The target is a bacteriocin immunity protein from Lactococcus, possibly a single domain of it: MKKQNQKQFETELLEKINYLLSIDITPKESDALLLAKKQLETSTYLPRVISDLKMTLTPLAIKQTLTKEVSDFYRFINKSNSGNKNLGGGLISSWGPMF

The starting binder is an antibody Fv: VH: QVQLQQPGAELVKPGASVKLSCKASGYTNTFYIINWVKQRPGQGLEWIGNVLMYYGIANYNEKFKNKATLTVDTSSSTAYMQLSSLTSDDSAFYYCVRFRFGGPSYWGQGTLVTVSA VL: EIVMTQAAPSVPVTPGESVSISCRSSKSVNYLEDITLLNWFLQRPGQSPQLLIYRVSLRHSGVPDRFSGSGSETAFTLRTSRVEAEDVGVYYCMQSLQPPPTFGSGTKLELK

Computed backbone of the complex, before any changes:
């Protein structure tokens, strides 16, 4: 039985995003997270949501301008992305948020 | 030093509205969030909502979305909460609060709202 | 929403005693593996609330080291050693992971 599926991961992702939007973060971080929130609530293709988040957050990570909490989140989505290849059917090892 | 200043008390009649203020000072960054919390004597605490000061974007507890309206005046670093259609259930202390690291780190002094005929 | 439960409404104490206050959440309040968003704050009579502990066990600036927090998953404890008169008031737990943030009902620490 699979312990993680796309629906469960999307729920956890949205929970983390809602937390981050409840604390002091920068305008660029807020814009990226608000977009991701809307995308998840309207059932956007998950790889697109992750790709859009990374497009905005990676330059900020390189410049070392991410808020601490968003930096932790950025590492979370990078780790989960390496294990999130086959929603609903993968036998590829789960490297993502389920540790 | 972060400070959140609130008026001490408001006396209002049932059915009226009241607008509570929370003036923020001591910030070096203009991008922050102000949370609002209700405390009734003997009945605990409830989160009303928050507002992102830079954009004026508000998020509400579903219980309060038809009671409270959260706004900002960015030029004066002041957050506002308007409470409408007041009843005795609205009599409470109302705090503005800034969260840091997920904790309620800075509290205003609170405004006691008393709804009395 | 996550329900926060403090079973004891009050705890009488003698100055110098150690005391523990318990809090339970209806579900896990973990943000990430090592980050749990459980907070403790104190409201002294006639005063605004004051944060004591955040992320289960971290003391807020200026909080005496006699206050400590512990717990995991859904069960949390605030402990204060050598209770002082200034420690009188109502202690609340709070989760800040899932909106709306929610609060325990409070535990009043009273001098005997």
């Amino acid at each position: 039985m699979k312990k993680q599926n796309q629906k469960q991961f999307e729920t956890e992702l949205l929970e983390k995003i809602n937390y981050l939007l409840s604390i002091d973060i920068t305008p660029k971080e807020s814009d990226a997270l608000l977009l991701a929130k809307k995308q998840l609530e309207t059932s956007t293709y998950l790889p697109r949501v992750i790709s859009d988040l990374k497009m905005t957050l990676t330059p900020l990570a390189i410049k070392q301008t991410l808020t601490k909490e968003v930096s932790d989140f950025y590492r979370f989505i990078n780790k989960s992305n390496s294990g999130n290849k086959n929603l609903g059917g993968g036998l590829i090892s789960s490297w993502g948020p389920m540790f | 030093q972060v400070q959140l200043q609130q008026p001490g008390a408001e006396l209002v009649k049932p059915g009226a509205s009241v607008k509570l203020s929370c003036k923020a000072s001591g910030y070096t960054n203009t991008f922050y969030i102000i949370n609002w919390v209700k405390q009734r004597p003997g009945q605990g605490l409830e989160w009303i909502g928050n507002v992102l000061m830079y954009y004026g974007i508000a998020n509400y507890n579903e219980k309060f979305k038809n009671k409270a309206t959260l706004t900002v005046d960015t030029s004066s670093s002041t957050a506002y909460m308007q409470l409408s259609s007041l009843t005795s259930d609205d009599s409470a202390f109302y705090y503005c609060v800034r969260f840091r690291f997920g904790g309620p780190s800075y509290w205003g002094q609170g405004t006691l709202v008393t709804v009395s005929a | 929403e996550i329900v926060m439960t403090q079973a004891a409404p009050s705890v009488p104490v003698t100055p110098g005693e150690s005391v523990s206050i318990s809090c339970r959440s209806s579900k896990s309040v973990n943000y990430l593996e090592d980050i749990t968003l459980l907070n403790w704050f104190l409201q002294r009579p006639g005063q605004s609330p004051q944060l004591l502990i955040y992320r289960v066990s971290l003391r807020h600036s200026g909080v005496p080291d006699r206050f400590s927090g512990s717990g995991s998953e859904t069960a949390f404890t605030l402990r204060t050693s050598r209770v002082e008169a200034e420690d009188v008031g109502v202690y609340y737990c709070m989760q800040s992971l899932q909106p709306p943030p929610t609060f325990g009902s409070g535990t009043k620490l009273e001098l005997k």

Binder residues carry the prefix H: (heavy chain) or L: (light chain), target residues have no prefix, and numbering runs sequentially along each chain. The site includes a helical stretch from Glu15 to Ser22, the loop from Ile23 to Ile25, Pro27 in the next helix, and a helical face bearing Glu69, Asp72, Phe73 and Phe76. At the start, the heavy chain covers the loop and Pro27, with H:Arg98 forming a salt bridge to Asp24, while CDR-L1 lies across Lys16, Tyr19, Leu20 and the Phe76 face.

All structures and outcomes here are computed, and none has been confirmed by experiment. Each variant is compared with its parent, the best design up to that point.

## Variant 1

H:Tyr55Phe removes the hydroxyl from a CDR-H2 tyrosine that hydrogen-bonds to Asp31.

The variant ranks lower, and the parent stays. It has no reliable predicted pose, so its contacts cannot be read. A plausible explanation is that a bare ring offers the Asp31 carboxylate no polar partner.

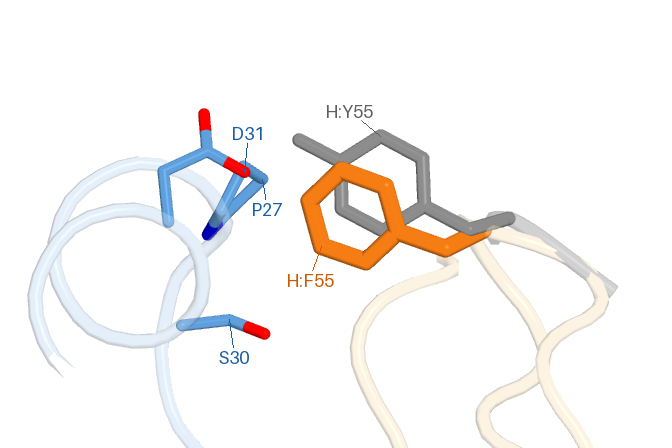
H:Tyr55Phe is overlaid on the parent's pose near Pro27, Ser30 and Asp31, with the old side chain gray, the new one orange and target residues blue. Only one of the repeated predictions is pictured each time, with dashes for its possible hydrogen bonds; the discussion ignores those that don't recur across predictions.

## Variant 2

Three replacements come together in H:Phe31Tyr/H:Arg100Lys/H:Gly102Arg. In CDR-H1, H:Phe31 packs against Ile25, Thr26, Pro27 and Ser30. In CDR-H3, H:Arg100 grazes Asp24, and the H:Gly102 backbone hydrogen-bonds to Tyr19.

This is a poorer predicted binder and is dropped. Again the complex cannot be modelled with confidence. Arginine may fit badly where glycine brought the backbone close to Tyr19, but the three effects cannot be separated.

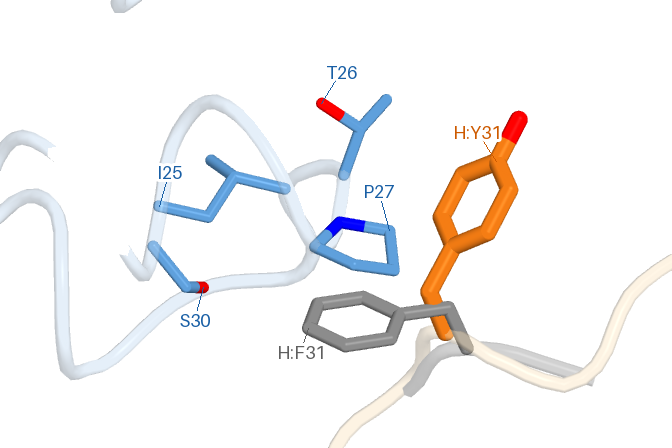
H:Phe31Tyr is shown with Ile25, Thr26, Pro27 and Ser30.

## Variant 3

H:Ile33Leu/H:Tyr55Lys reshapes one side chain and gives another a positive charge. H:Ile33, in CDR-H1, rests on Ser22 and Ile23 and makes a backbone hydrogen bond to Asp24. H:Tyr55 is the partner of Asp31.

The pair scores above the parent, and both replacements are carried forward. Leucine keeps the contacts of isoleucine, while lysine finds no stable partner. Elsewhere, L:Leu97 gains packing on Tyr19, and H:Phe31 loses Ile25, Thr26 and Ser30. A small shift in the pose may underlie the gain, which cannot be assigned to either replacement. The tyrosine's hydrogen bond is evidently dispensable in this combination.

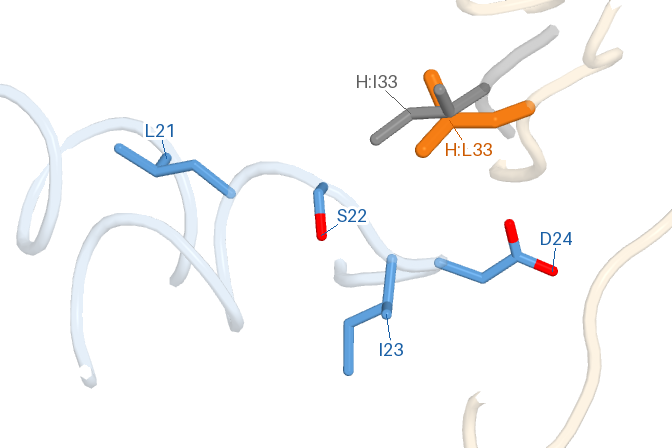
H:Ile33Leu is shown with Leu21, Ser22, Ile23 and Asp24.

## Variant 4

L:Ile35Asn puts a polar amide in place of a hydrophobic CDR-L1 side chain that only brushes Asp72.

The predicted effect is strongly positive, and this variant becomes the parent. Asparagine itself makes only light contact with Tyr19 and Glu69. However, L:Tyr31 now packs against Glu69, and H:Lys55 forms a salt bridge with Asp31, although L:Glu33 also comes near the like-charged Asp72. An amide probably suits this acidic edge better than a hydrocarbon does, and it may help the loop settle. A replacement can thus matter a great deal while making little contact of its own.

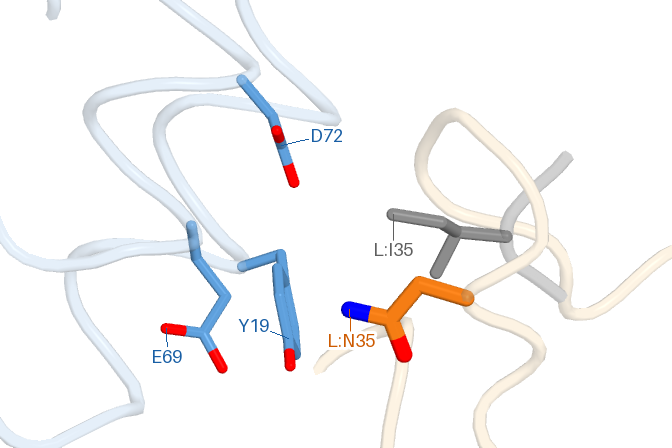
L:Ile35Asn is shown with Tyr19, Glu69 and Asp72.

## Variant 5

L:Ser96His enlarges a CDR-L3 residue that lightly touches Tyr19 and Ser22.

The variant is predicted to bind more weakly and is set aside. Histidine does form a hydrogen bond to Ser22, but the cost of fitting a ring into a serine's space may outweigh it.

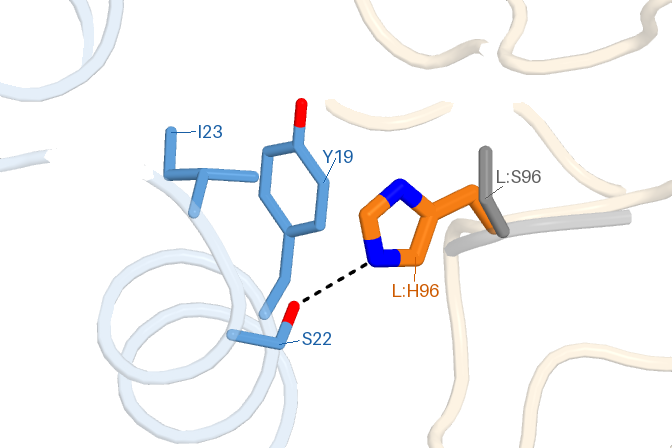
L:Ser96His is shown with Tyr19, Ser22 and Ile23.

## Variant 6

H:Phe99Leu trades an aromatic side chain for an aliphatic one in CDR-H3, where the original has only marginal contact with Asp24.

The ranking is essentially unchanged, so the parent is retained. Leucine has no consistent contact with the target, which suggests that the ring contributes little to the interface.

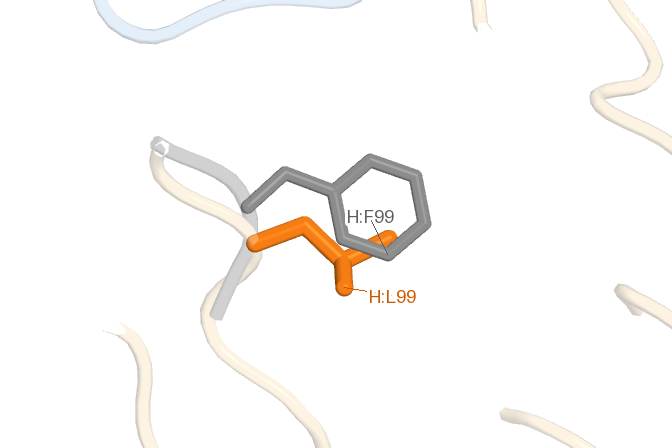
H:Phe99Leu is shown with no target residue near enough to draw.

## Variant 7

H:Gly102Lys/L:Leu32Met/L:Leu37Arg introduces two positive charges and a flexible hydrophobic side chain. H:Gly102 now only skims Tyr19. In CDR-L1, L:Leu32 packs against Lys16, Asp72 and Phe76, and L:Leu37 against Tyr19.

The variant scores level with the parent and is not adopted. Methionine extends the packing to Phe73, arginine both packs against Tyr19 and hydrogen-bonds to it, and lysine makes no lasting contact. L:Glu33 also moves away from Asp72. These changes look favorable, so the contacts leave the neutral result unexplained.

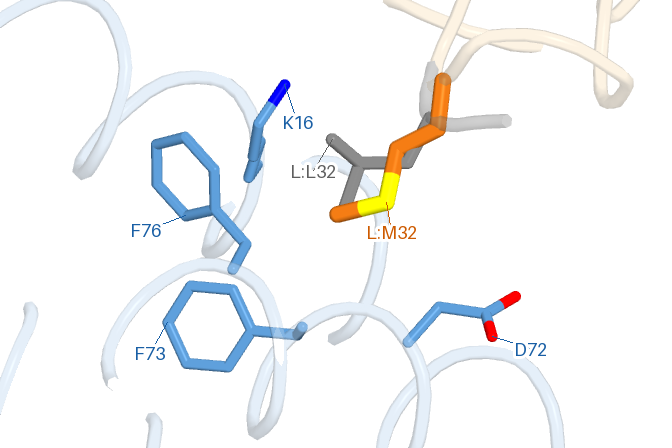
L:Leu32Met is shown with Lys16, Asp72, Phe73 and Phe76.

## Variant 8

In H:Phe31Tyr/H:Asn50Gly/H:Tyr54Phe, one ring gains a hydroxyl, another loses one, and a side chain disappears. H:Phe31 and H:Tyr54 both lie against Pro27, while H:Asn50 grazes Ser22.

This combination ranks lower and is discarded. Both rings keep Pro27, with H:Tyr31 adding Thr26 and H:Phe54 adding Ser30, while glycine loses the touch on Ser22. Removing the asparagine may loosen CDR-H2, or the H:Tyr54 hydroxyl may matter, but neither is tested alone.

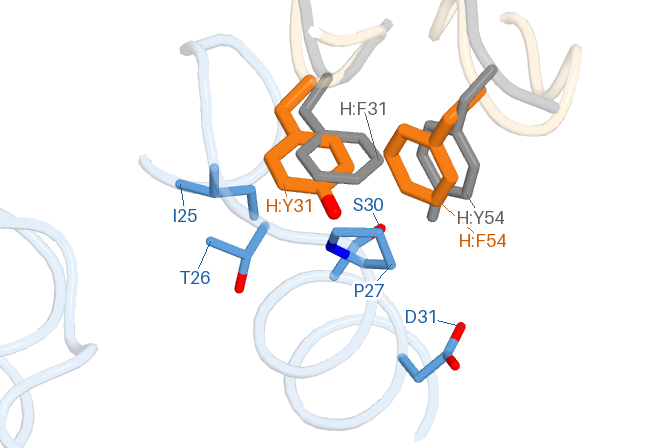
H:Phe31Tyr and H:Tyr54Phe are shown with Ile25, Thr26, Pro27, Ser30 and Asp31.

## Variant 9

H:Tyr32Ala/L:Tyr31Gln/L:Pro99Asn replaces two aromatics and a proline. H:Tyr32 has slight contact with Asp24, and L:Pro99 rests on Asn18. L:Tyr31 packs against Lys16, Tyr19, Leu20 and Glu69 and hydrogen-bonds to the Glu69 backbone.

The variant scores far below the parent, which stands. No dependable pose emerges. Loss of the L:Tyr31 ring is a likely contributor, because glutamine lacks a broad nonpolar face to lay between the helices, though the other replacements may share the cost.

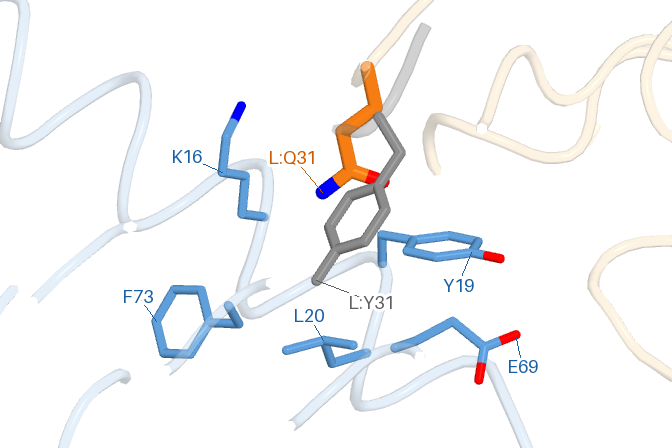
L:Tyr31Gln is overlaid on the parent's pose with Lys16, Tyr19, Leu20, Glu69 and Phe73.

## Variant 10

H:Phe31Tyr is now tested alone, adding a hydroxyl to the ring that sits on Pro27.

The predicted effect is negligible, and the parent keeps its place. Tyrosine packs against Pro27 as phenylalanine does. Aromatic faces pair well with proline rings, and either residue supplies one. The losses in variants 2 and 8 therefore more likely involve their other replacements.

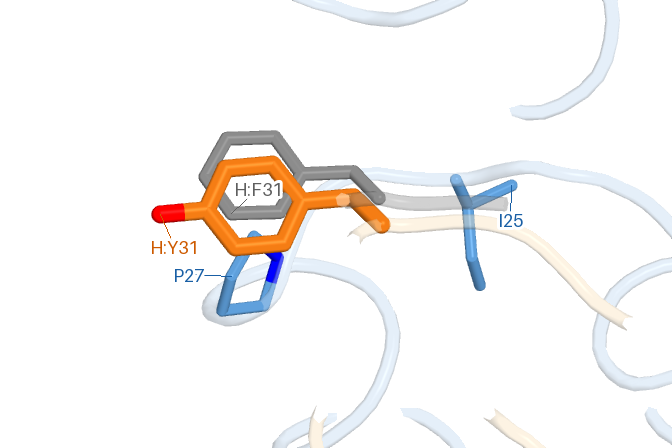
H:Phe31Tyr is shown with Ile25 and Pro27.

## Variant 11

H:Phe31Tyr/L:Tyr31Phe/L:Leu32Ile combines three conservative replacements. H:Phe31 touches Pro27. L:Tyr31 packs against Lys16, Tyr19, Leu20 and Glu69, with a hydrogen bond to the Glu69 backbone, and L:Leu32 meets Lys16, Asp72 and Phe76.

The result is a better predicted binder, and all three replacements pass into the new parent. H:Tyr31 stays on Pro27. L:Phe31 keeps the ring's packing and gives up the bond to Glu69, while its backbone hydrogen-bonds to Lys16. L:Ile32 adds Phe73.

Since H:Phe31Tyr was neutral alone, the gain probably comes from the light-chain pair, perhaps through a snugger hydrophobic fit. Reaching Phe73 is no guarantee, as methionine did so in variant 7 without a net benefit.

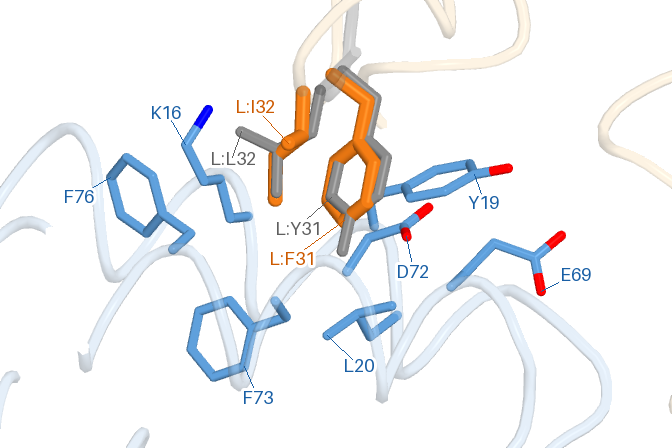
L:Tyr31Phe and L:Leu32Ile are shown with Lys16, Tyr19, Leu20, Glu69, Asp72, Phe73 and Phe76.

## Variant 12

L:Ser96His returns on the new parent, where the serine just reaches Tyr19.

It ranks much lower and is rejected. Histidine brushes Tyr19, Ser22 and Ile23 without a hydrogen bond. L:Leu97 loses its packing on Tyr19, and L:Arg55 comes close to the like-charged Lys68. As in variant 5, the ring seems too bulky, and here it appears to disturb its neighbor.

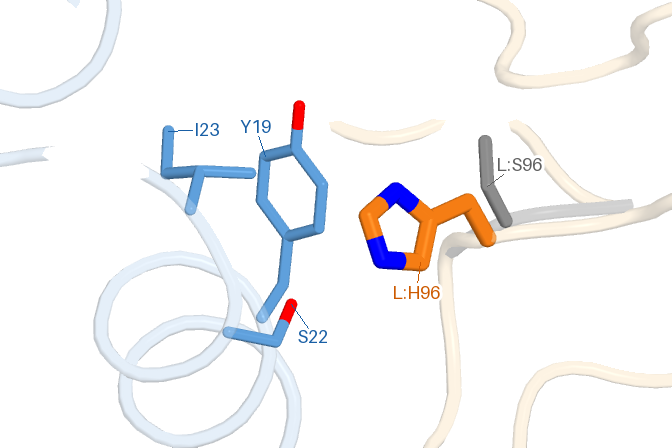
L:Ser96His is shown with Tyr19, Ser22 and Ile23.

## Variant 13

L:Phe31Leu/L:Leu37Met/L:Ser96Gln alters three residues around Tyr19. L:Phe31 packs against it and against Lys16, Leu20 and Glu69, with a backbone hydrogen bond to Lys16. L:Leu37 also leans on Tyr19, and L:Ser96 grazes it.

Predicted binding is far weaker, so the parent is unchanged. The pose is too uncertain to interpret. Losing the ring at L:31 and enlarging L:96 both echo earlier losses, but no single cause can be established.

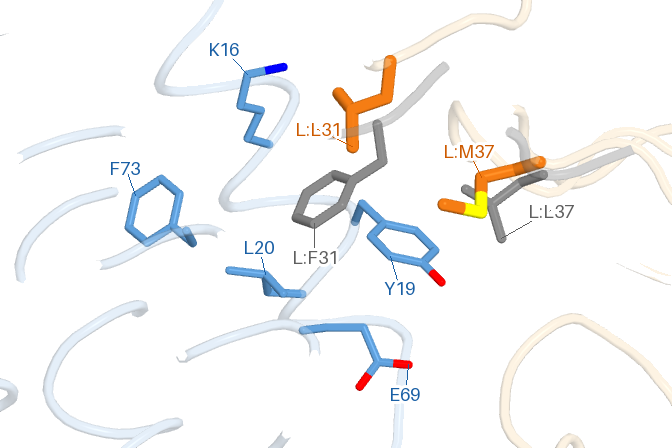
L:Phe31Leu and L:Leu37Met are overlaid on the parent's pose with Lys16, Tyr19, Leu20, Glu69 and Phe73.

## Variant 14

H:Phe101Pro/L:Ser96His pairs a proline in CDR-H3 with the histidine in CDR-L3. In the parent, H:Phe101 lightly touches Glu69, and L:Ser96 does the same with Tyr19.

The predicted effect is strongly negative, and neither replacement is kept. Proline packs against Ile23, L:Pro99 gains packing on Asn18, and histidine again skims Tyr19, Ser22 and Ile23. The histidine alone produced a large drop, so this result says little about the proline.

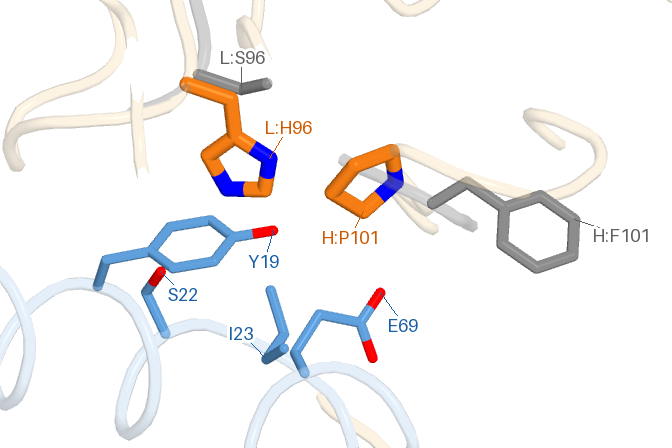
L:Ser96His and H:Phe101Pro are shown with Tyr19, Ser22, Ile23 and Glu69.

## Variant 15

H:Phe101Pro/L:Thr36Ile replaces the ring that brushes Glu69, along with a CDR-L1 threonine that has no regular target contact.

This variant scores well below the parent, a large loss, and is not taken up. Proline packs against Glu69, and isoleucine stays off the target, so the contacts do not account for the drop. Proline may distort CDR-H3, or isoleucine may unsettle CDR-L1.

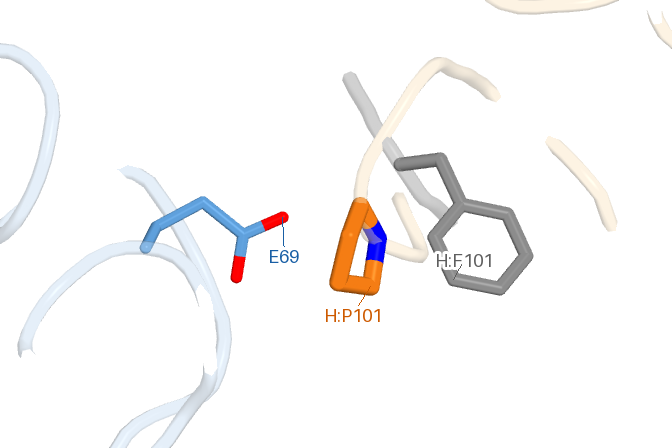
H:Phe101Pro is shown with Glu69.

## What the predictions favor

The best design overall is variant 11: VH: QVQLQQPGAELVKPGASVKLSCKASGYTNTYYLINWVKQRPGQGLEWIGNVLMYKGIANYNEKFKNKATLTVDTSSSTAYMQLSSLTSDDSAFYYCVRFRFGGPSYWGQGTLVTVSA VL: EIVMTQAAPSVPVTPGESVSISCRSSKSVNFIEDNTLLNWFLQRPGQSPQLLIYRVSLRHSGVPDRFSGSGSETAFTLRTSRVEAEDVGVYYCMQSLQPPPTFGSGTKLELK

It carries H:Phe31Tyr/H:Ile33Leu/H:Tyr55Lys/L:Tyr31Phe/L:Leu32Ile/L:Ile35Asn, ranks far higher than the starting antibody, and has a confidently predicted interface.

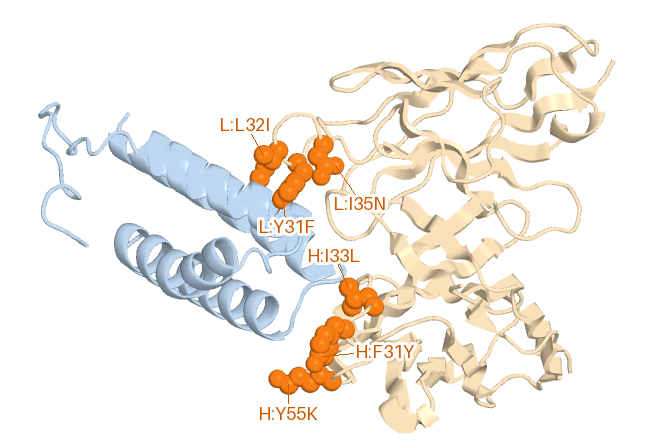
The final complex is shown with the target pale blue, the binder pale orange and the side chains that differ from the start as orange spheres.

On the light chain, the predictions favor an aromatic ring at L:31 against Lys16, Tyr19, Leu20 and Glu69, with a hydrophobic neighbor at L:32 reaching Phe73 and Phe76. L:Leu37 and L:Leu97 complete the packing around Tyr19. At L:35, beside the acidic Glu69 and Asp72, asparagine is strongly preferred to isoleucine.

On the heavy chain, the favored arrangement has aromatics at H:31 and H:54 on Pro27, and an aliphatic residue at H:33 over Ser22 and Ile23, its backbone bonded to Asp24. H:Arg98 pairs with Asp24 and L:Lys27 with Glu15, although neither position was varied. At H:55, the polar-tipped tyrosine and lysine appear more suitable than phenylalanine, even though the lysine's salt bridge is absent from the final model.

The clearest thing to avoid is bulk at L:96, where every enlargement accompanies a loss. Nonaromatic residues at L:31 and proline at H:101 also appear only in much poorer predicted binders, though always alongside other replacements. Added contacts alone are an unreliable guide on this target, where the predictions favor preserved ring packing, modest changes of hydrophobic shape and a polar residue at the acidic edge.